Designing a minibinder for a Naumovozyma glutaredoxin-like protein

Our target is a glutaredoxin-like protein from the yeast Naumovozyma, or possibly one domain of it. The site is a short helix with its neighbouring loops and a little of a strand, a surface that mixes charged and hydrophobic side chains.

Here is the target sequence: MIRNLQSISSKVSIRPFSRASILYKISDIRLTLYSKPNCGLCEEAKEIIQEDILSQEKFKRYKVKLKIVNIDDLKNKKWWIKYCFDVPVLHIENESKKGQLERVFHKMDEKEILDKIEKMR

And here is our starting binder, 72 residues long: SFFDFDFDENYEEYLEYFIEVAEKALKKYAEDLSENELLIILEILEEAIEYGDEEAEELYKKFKKILDKKRQ

Folding the sequences together gives this model.
Amino acid sequence: MIRNLQSISSKVSIRPFSRASILYKISDIRLTLYSKPNCGLCEEAKEIIQEDILSQEKFKRYKVKLKIVNIDDLKNKKWWIKYCFDVPVLHIENESKKGQLERVFHKMDEKEILDKIEKMR
Amino acid sequence: SFFDFDFDENYEEYLEYFIEVAEKALKKYAEDLSENELLIILEILEEAIEYGDEEAEELYKKFKKILDKKRQ
Repeated sequence: MIRNLQSISSKVSIRPFSRASILYKISDIRLTLYSKPNCGLCEEAKEIIQEDILSQEKFKRYKVKLKIVNIDDLKNKKWWIKYCFDVPVLHIENESKKGQLERVFHKMDEKEILDKIEKMR
Repeated sequence: SFFDFDFDENYEEYLEYFIEVAEKALKKYAEDLSENELLIILEILEEAIEYGDEEAEELYKKFKKILDKKRQ
């Protein structure tokens, strides 16, 4: 008789989170900055994201990067229509959470960005 | 107005929203638009003209004049 006293169904329903699950969430973060040339706030946003946020160990370890989209490039015309009066715009996405998007507009604030990344968990 | 408009799912709404953006750009920012921005605007206006939008044709002429003046 192969009965375990574990009553398997109850143990299966209560599994603790693993460290691998937590690490995977950090690596799923995608940052995209929509910018244009000759934009002082766009340059400031790049600096805050690259130097103040992505320099933190958790983002460096998992190689989280910033993708920069120049909306003045003809190939990006749909983004120009959407954001031409609003740049810089930062998109914060989690590849593991379909349809989840947080946005930060204009003057970037480190605390606001970090809070929104945490919200993506 | 829809600032969070999804361009991939409704082409007609995309063009209607673009016409509003173009009108605002002409009224407030025409002299500050870069040549690349003018080329973007003109390309999309050509799409709207092919779609049958009469307002797009008038806007096209205005933005074309601005581009031509910049290139002189």

All the structures and outcomes we will discuss are computed predictions, with nothing measured at the bench. Each design makes one or two replacements in the binder and is compared with the best so far, which I call the reference.

1. We begin with lysine 24 to arginine and leucine 33 to phenylalanine. The lysine rests against target Phe85, while the leucine only grazes target Trp80. The pair is predicted to be deleterious, and we keep the starting binder. No reliable complex emerges, so I cannot say from the contacts which replacement is responsible.

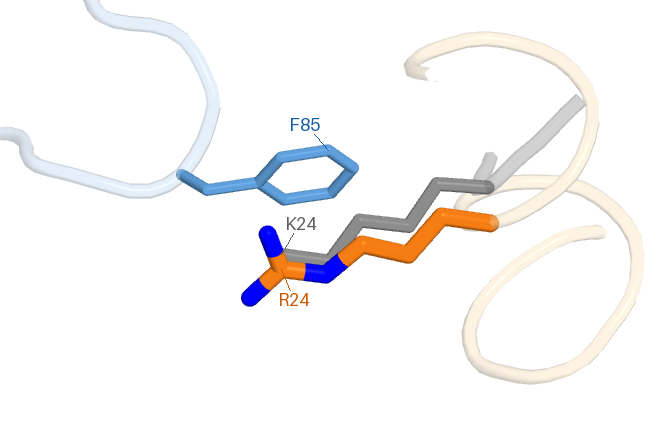
Lysine 24 to arginine beside target Phe85, with the old side chain in gray, the new one in orange and the target in blue. Dashes in these pictures mark polar contacts in a single prediction; some don't hold up in repeat predictions, and the text doesn't count them.

2. Next come alanine 25 to valine and asparagine 36 to proline. The alanine just reaches target Phe85, and the asparagine, in the binder's second helix, lies against target Asp72. The prediction is deleterious, with no dependable placement of the binder. Valine might crowd its neighbours, or proline might disturb the helix.

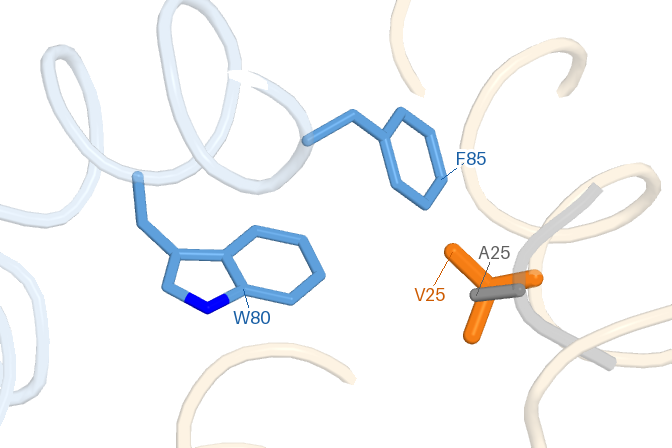
Alanine 25 to valine, with target Trp80 and Phe85.

3. Now take glutamate 37 to methionine and glutamate 43 to isoleucine. Binder Glu37 forms a salt bridge with target Lys36, hydrogen bonds to target Trp80, and presses against both that ring and the target's like-charged Asp72. Binder Glu43 pairs with target Lys77. This design is predicted to be deleterious, and its position on the target is uncertain. Removing two acids that face lysines is a plausible cause.

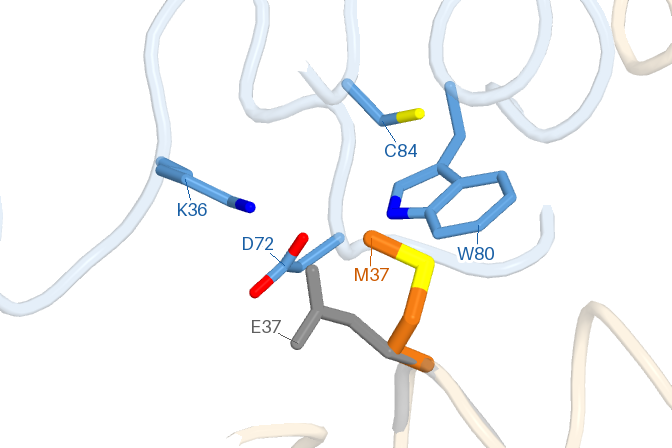
Glutamate 37 to methionine, overlaid on the reference pose, with target Lys36, Asp72, Trp80 and Cys84.

4. Here we change phenylalanine 7 to tyrosine and valine 21 to serine. The phenylalanine, in the binder's opening loop, contacts target Lys78 and Ile81. The valine, in the first helix, sits against target Trp80 and Phe85. Together the replacements are predicted to be deleterious. We get no trustworthy contacts, though a small polar serine would seem a poor partner for two aromatic rings.

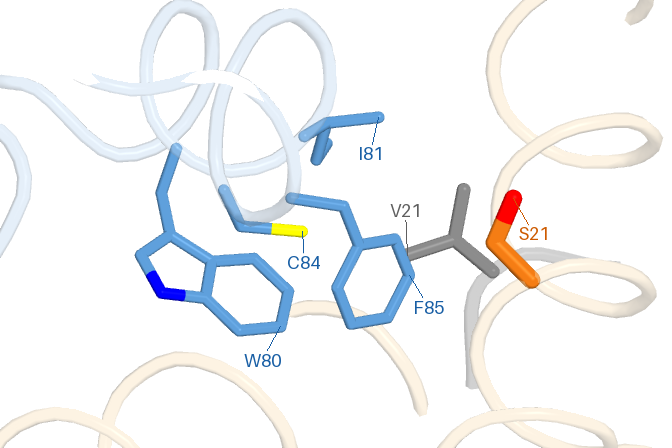
Valine 21 to serine, overlaid on the reference pose, with target Trp80, Ile81, Cys84 and Phe85.

5. This design combines asparagine 36 to tyrosine with glutamate 37 to tyrosine. Both original residues touch target Asp72, and the glutamate also engages target Lys36 and Trp80. The predicted effect is deleterious, and the binder finds no settled position. Two large rings may be hard to fit here, and neither can supply the salt bridge.

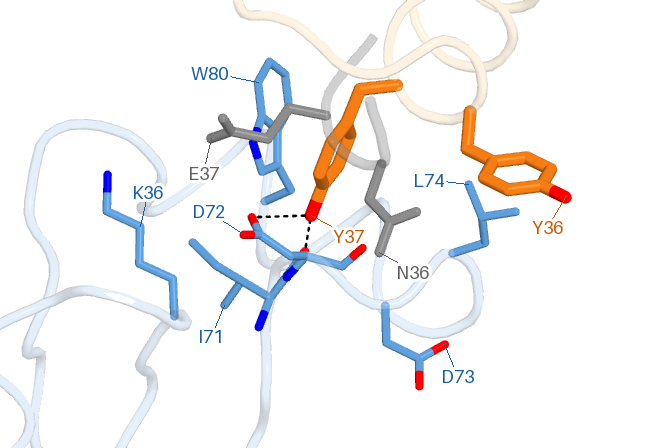
Asparagine 36 to tyrosine and glutamate 37 to tyrosine, among target residues including Lys36, Asp72 and Trp80.

6. Consider tyrosine 29 to glutamate, on its own. This tyrosine belongs to the first helix and leans on target Phe85. The replacement is predicted to be deleterious. Without a reliable structure I can only infer the reason, but a carboxylate prefers water and offers little of the surface that one ring presents to another.

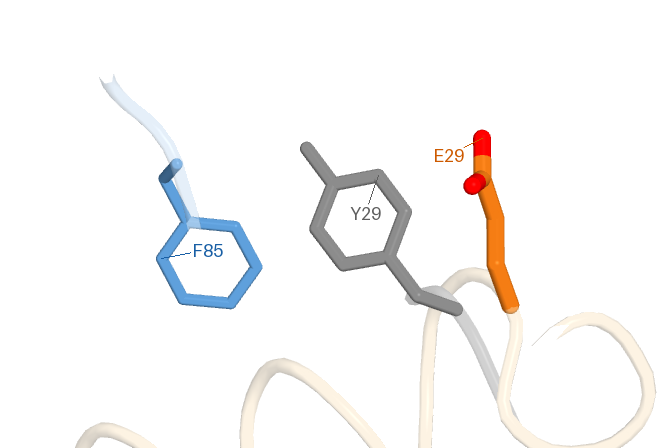
Tyrosine 29 to glutamate, next to target Phe85.

7. What about lysine 24 to phenylalanine? The lysine also lies against target Phe85. The result is predicted to be deleterious, leaving the binding arrangement unclear. So a nearby ring on the target does not necessarily call for another ring, and this position may prefer a flexible chain with a charged tip.

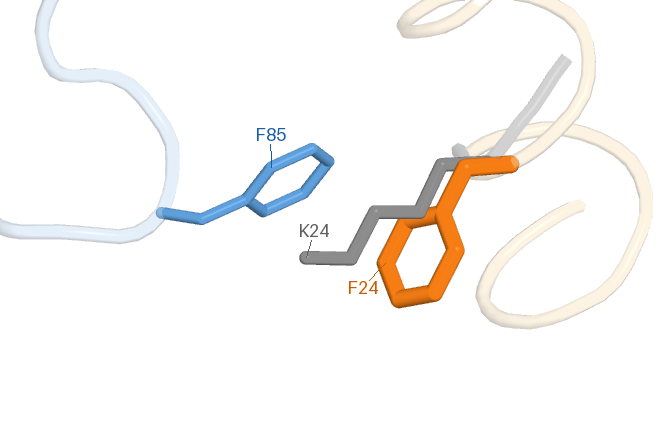
Lysine 24 to phenylalanine, next to target Phe85.

8. We turn to tyrosine 17 to asparagine and glutamate 37 to isoleucine. The tyrosine covers target Ile81, and the glutamate has its polar links to target Lys36 and Trp80. This combination is predicted to be deleterious, with no convincing complex. The cost could come from lost hydrophobic cover, lost polar links or both.

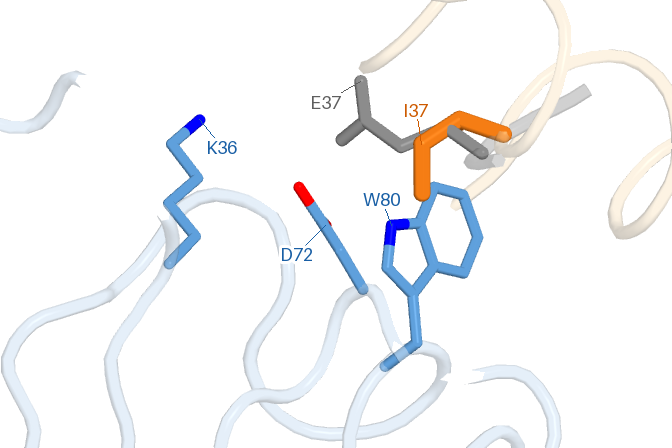
Glutamate 37 to isoleucine, with target Lys36, Asp72 and Trp80.

9. Now we pair lysine 24 to arginine with aspartate 53 to glutamate. The lysine contacts target Phe85, while the aspartate sits in a loop with no consistent target partner. The pair is predicted to be beneficial and becomes our reference. Binder Arg24 still meets target Phe85, binder Glu53 makes no steady contact, and binder Phe7 leaves target Lys78. Arginine's flat end may suit the ring, but the contacts do not explain the gain. Since design 1 also carried this arginine, the accompanying replacement evidently matters.

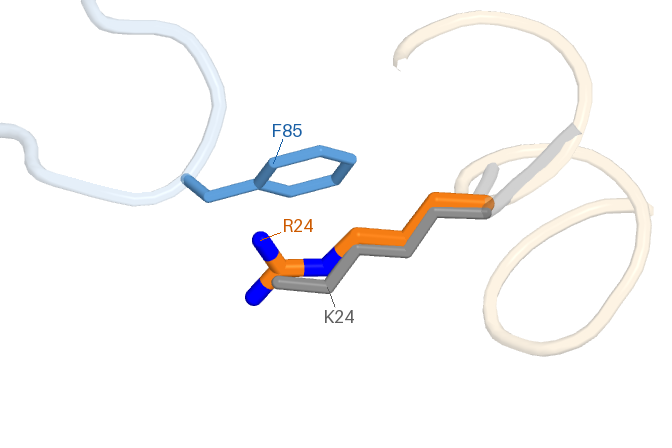
Lysine 24 to arginine, next to target Phe85.

10. On that background we try glutamate 37 to glutamine, at the residue that touches target Lys36, Asp72 and Trp80. It is predicted to be strongly deleterious, and the binder can no longer be placed reliably. Glutamine keeps roughly the shape and removes the charge, which suggests that attraction to target Lys36 outweighs any repulsion from target Asp72.

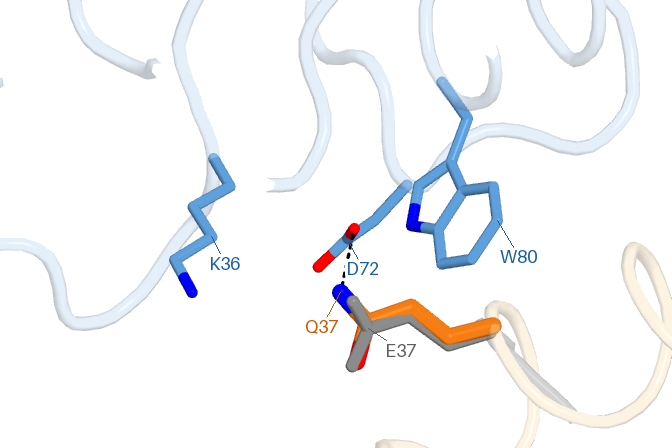
Glutamate 37 to glutamine, with target Lys36, Asp72 and Trp80.

11. Next are phenylalanine 5 to isoleucine and glutamate 43 to serine. In the reference, this loop phenylalanine rests on target Lys82, and the glutamate forms a salt bridge with target Lys77. The prediction is strongly deleterious. The isoleucine now merely brushes target Lys82, and the serine scarcely reaches target Leu74 and Lys77. Both shorter side chains give up contact, so either could contribute.

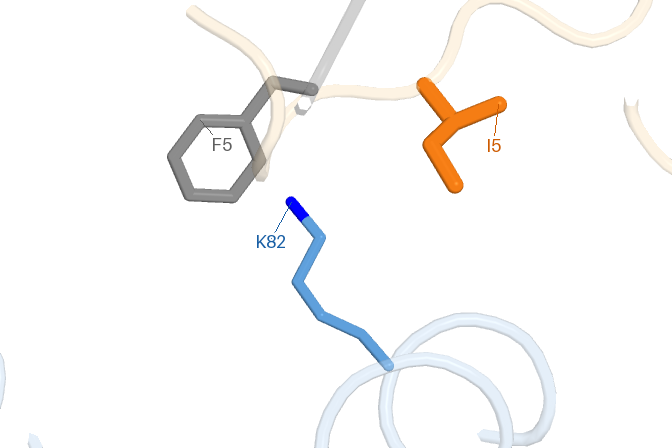
Phenylalanine 5 to isoleucine near target Lys82, with the earlier binder overlaid on the new pose.

12. Take aspartate 8 to alanine together with phenylalanine 18 to isoleucine. The aspartate makes a salt bridge from the opening loop to target Lys78, and the phenylalanine reaches from the first helix to target Ile81. This design is predicted to be beneficial, and we carry both replacements forward. The salt bridge disappears, and binder Ile44 leaves target Lys77. However, binder Ile18 still touches target Ile81, and binder Tyr17 gains a hydrogen bond to that residue's backbone. Less bulk may let the helix settle, though we cannot separate the two replacements.

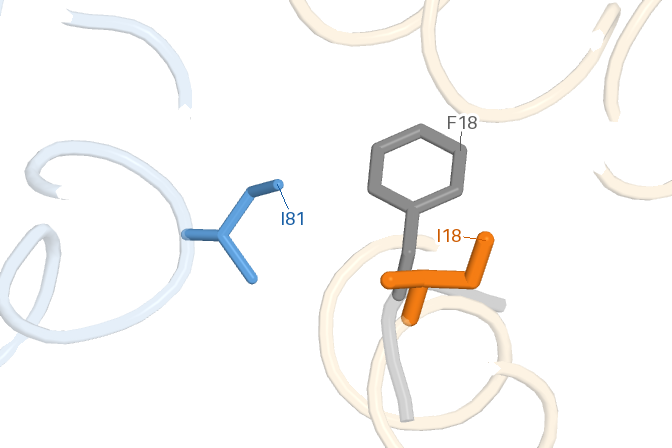
Phenylalanine 18 to isoleucine, beside target Ile81.

13. From there we make isoleucine 18 to methionine and glutamate 47 to valine. The isoleucine sits on target Ile81, and the glutamate only skims target Lys77. Their predicted effect is strongly deleterious. Methionine hardly touches target Ile81, and valine has no steady partner. Binder Ile40 loses target Asp72, while binder Phe7 and Asn36 pick up target Lys82 and Leu74, respectively. The longer methionine may shift the fit, or valine may weaken the second helix.

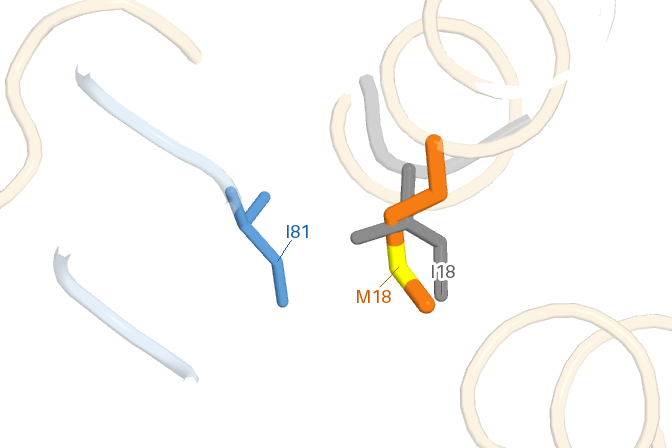
Isoleucine 18 to methionine, beside target Ile81.

14. Near the binder's amino terminus, we change phenylalanine 3 to tyrosine. The original ring makes only glancing contact with target Lys82. This replacement is predicted to be neutral, so the reference stands. The tyrosine has no persistent target contact, and the position probably contributes little with either ring.

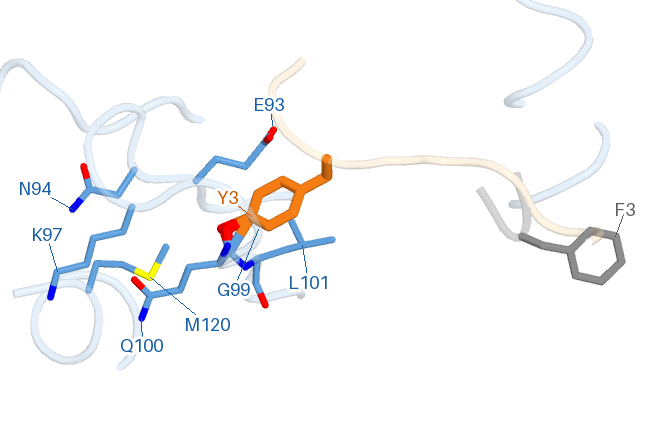
Phenylalanine 3 to tyrosine, with the earlier binder overlaid on the new pose and target residues including Glu93, Lys97 and Leu101.

15. Now we have phenylalanine 5 to serine and isoleucine 41 to proline. The phenylalanine lies along target Lys78 and Lys82, and the isoleucine meets target Trp80. The pair is predicted to be strongly deleterious. Serine makes no steady contact, while proline still touches the tryptophan. Binder Phe7 and Ala25 gain contacts, but binder Glu37 loses its packing and hydrogen bond with target Trp80, and binder Tyr17 loses its bond to target Ile81. Proline may distort the second helix, and the missing loop ring could also matter.

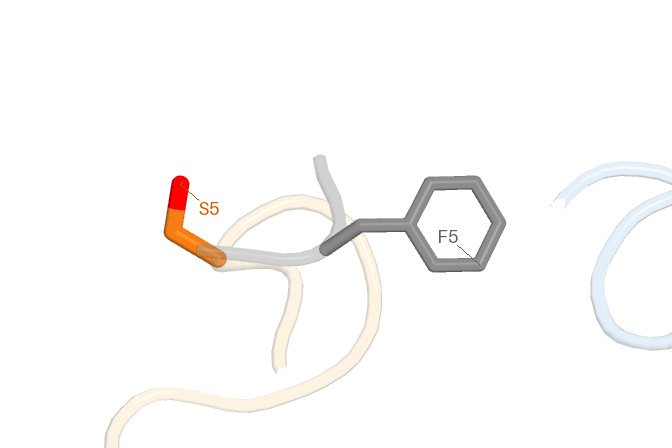
Phenylalanine 5 to serine, with the earlier binder overlaid on the new pose and no target residue near enough to draw.

16. In the first helix, we try tyrosine 14 to alanine and alanine 25 to proline. The original residues lightly touch target Ile81 and Phe85, respectively. The outcome is predicted to be strongly deleterious, with no credible bound arrangement. Such light contacts hardly explain that. I suspect the binder's own fold, since proline interrupts helical hydrogen bonding and the tyrosine may provide internal support.

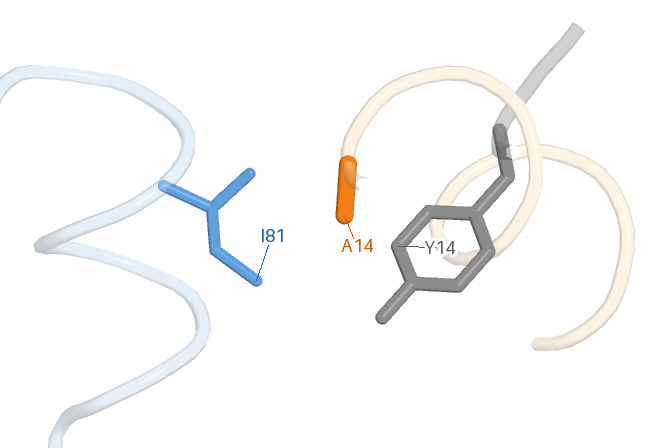
Tyrosine 14 to alanine, overlaid on the reference pose, with target Ile81.

17. Consider isoleucine 18 to serine, alone. The isoleucine makes a hydrophobic contact with target Ile81. The replacement is predicted to be beneficial and gives us a new reference. Serine still touches target Ile81, although binder Tyr17 loses its hydrogen bond there. In the opening loop, binder Asp6 gains salt bridges to target Lys82 and Arg103, and binder Phe7 settles against that lysine. A smaller side chain may give the loop room to approach.

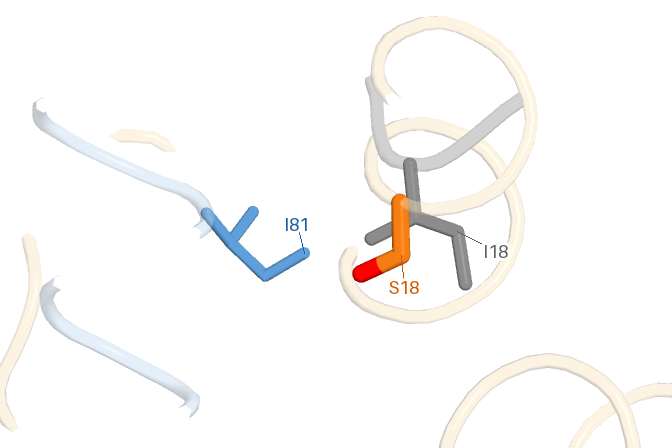
Isoleucine 18 to serine, beside target Ile81.

18. With that serine in place, we revisit glutamate 37 to glutamine. The glutamate still pairs with target Lys36, hydrogen bonds to target Trp80 and sits close to target Asp72. The prediction is deleterious. Glutamine hydrogen bonds to target Asp72 but gives up the other two partners. Binder Phe2 and Tyr14 gain contacts with target Lys78 and Ile81, respectively, which apparently do not compensate.

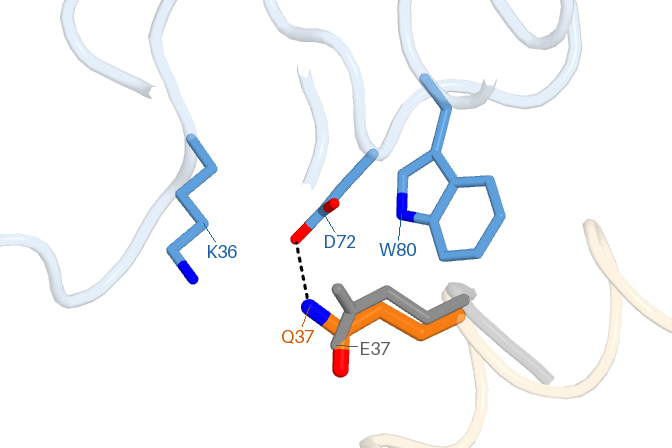
Glutamate 37 to glutamine, shown with target Lys36, Asp72 and Trp80.

Our best overall is therefore design 17. Relative to the start, it carries aspartate 8 to alanine, phenylalanine 18 to serine, lysine 24 to arginine and aspartate 53 to glutamate. Together these are predicted to be strongly beneficial, and the interface is modelled with confidence.

Here is its sequence: SFFDFDFAENYEEYLEYSIEVAERALKKYAEDLSENELLIILEILEEAIEYGEEEAEELYKKFKKILDKKRQ

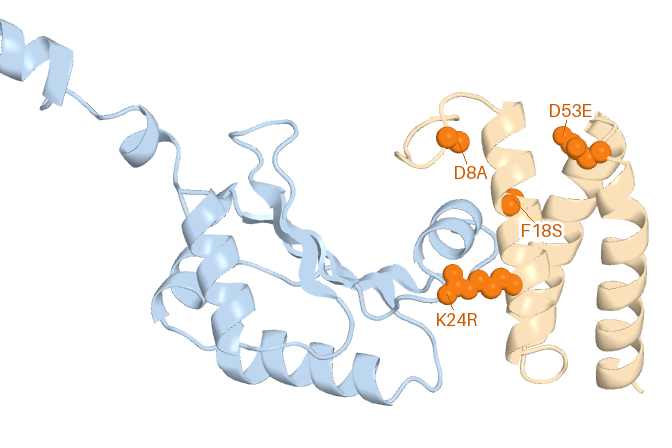
The whole final complex, with the target in pale blue, the binder in pale orange and side chains that differ from the start as orange spheres.

So what does this target want? The predictions favor hydrophobic cover for its Trp80, Ile81 and Phe85. The binder supplies that through Tyr17, Val21, Ala25 and Tyr29 on its first helix, Ile40, Ile41 and Ile44 on its second, and Phe7 in the loop. They also favor a small side chain at binder position 18, and lysine or arginine over phenylalanine at position 24.

Around that patch, the favored design sets acids against the target's basic residues. Binder Asp6 meets target Lys82 and Arg103, and binder Glu43 and Glu47 meet target Lys77. The clearest case is binder Glu37, facing target Lys36 and Trp80, where even glutamine is predicted to be deleterious on two backgrounds. Not every salt bridge is needed, since the best design does without binder Asp8.

Finally, the predictions argue against neutralizing binder Glu37 or putting an acid in place of binder Tyr29. With less certainty, because these replacements come in pairs, they also discourage prolines in the binder's helices, a polar residue at its position 21, and giving up its Phe5 or Glu43.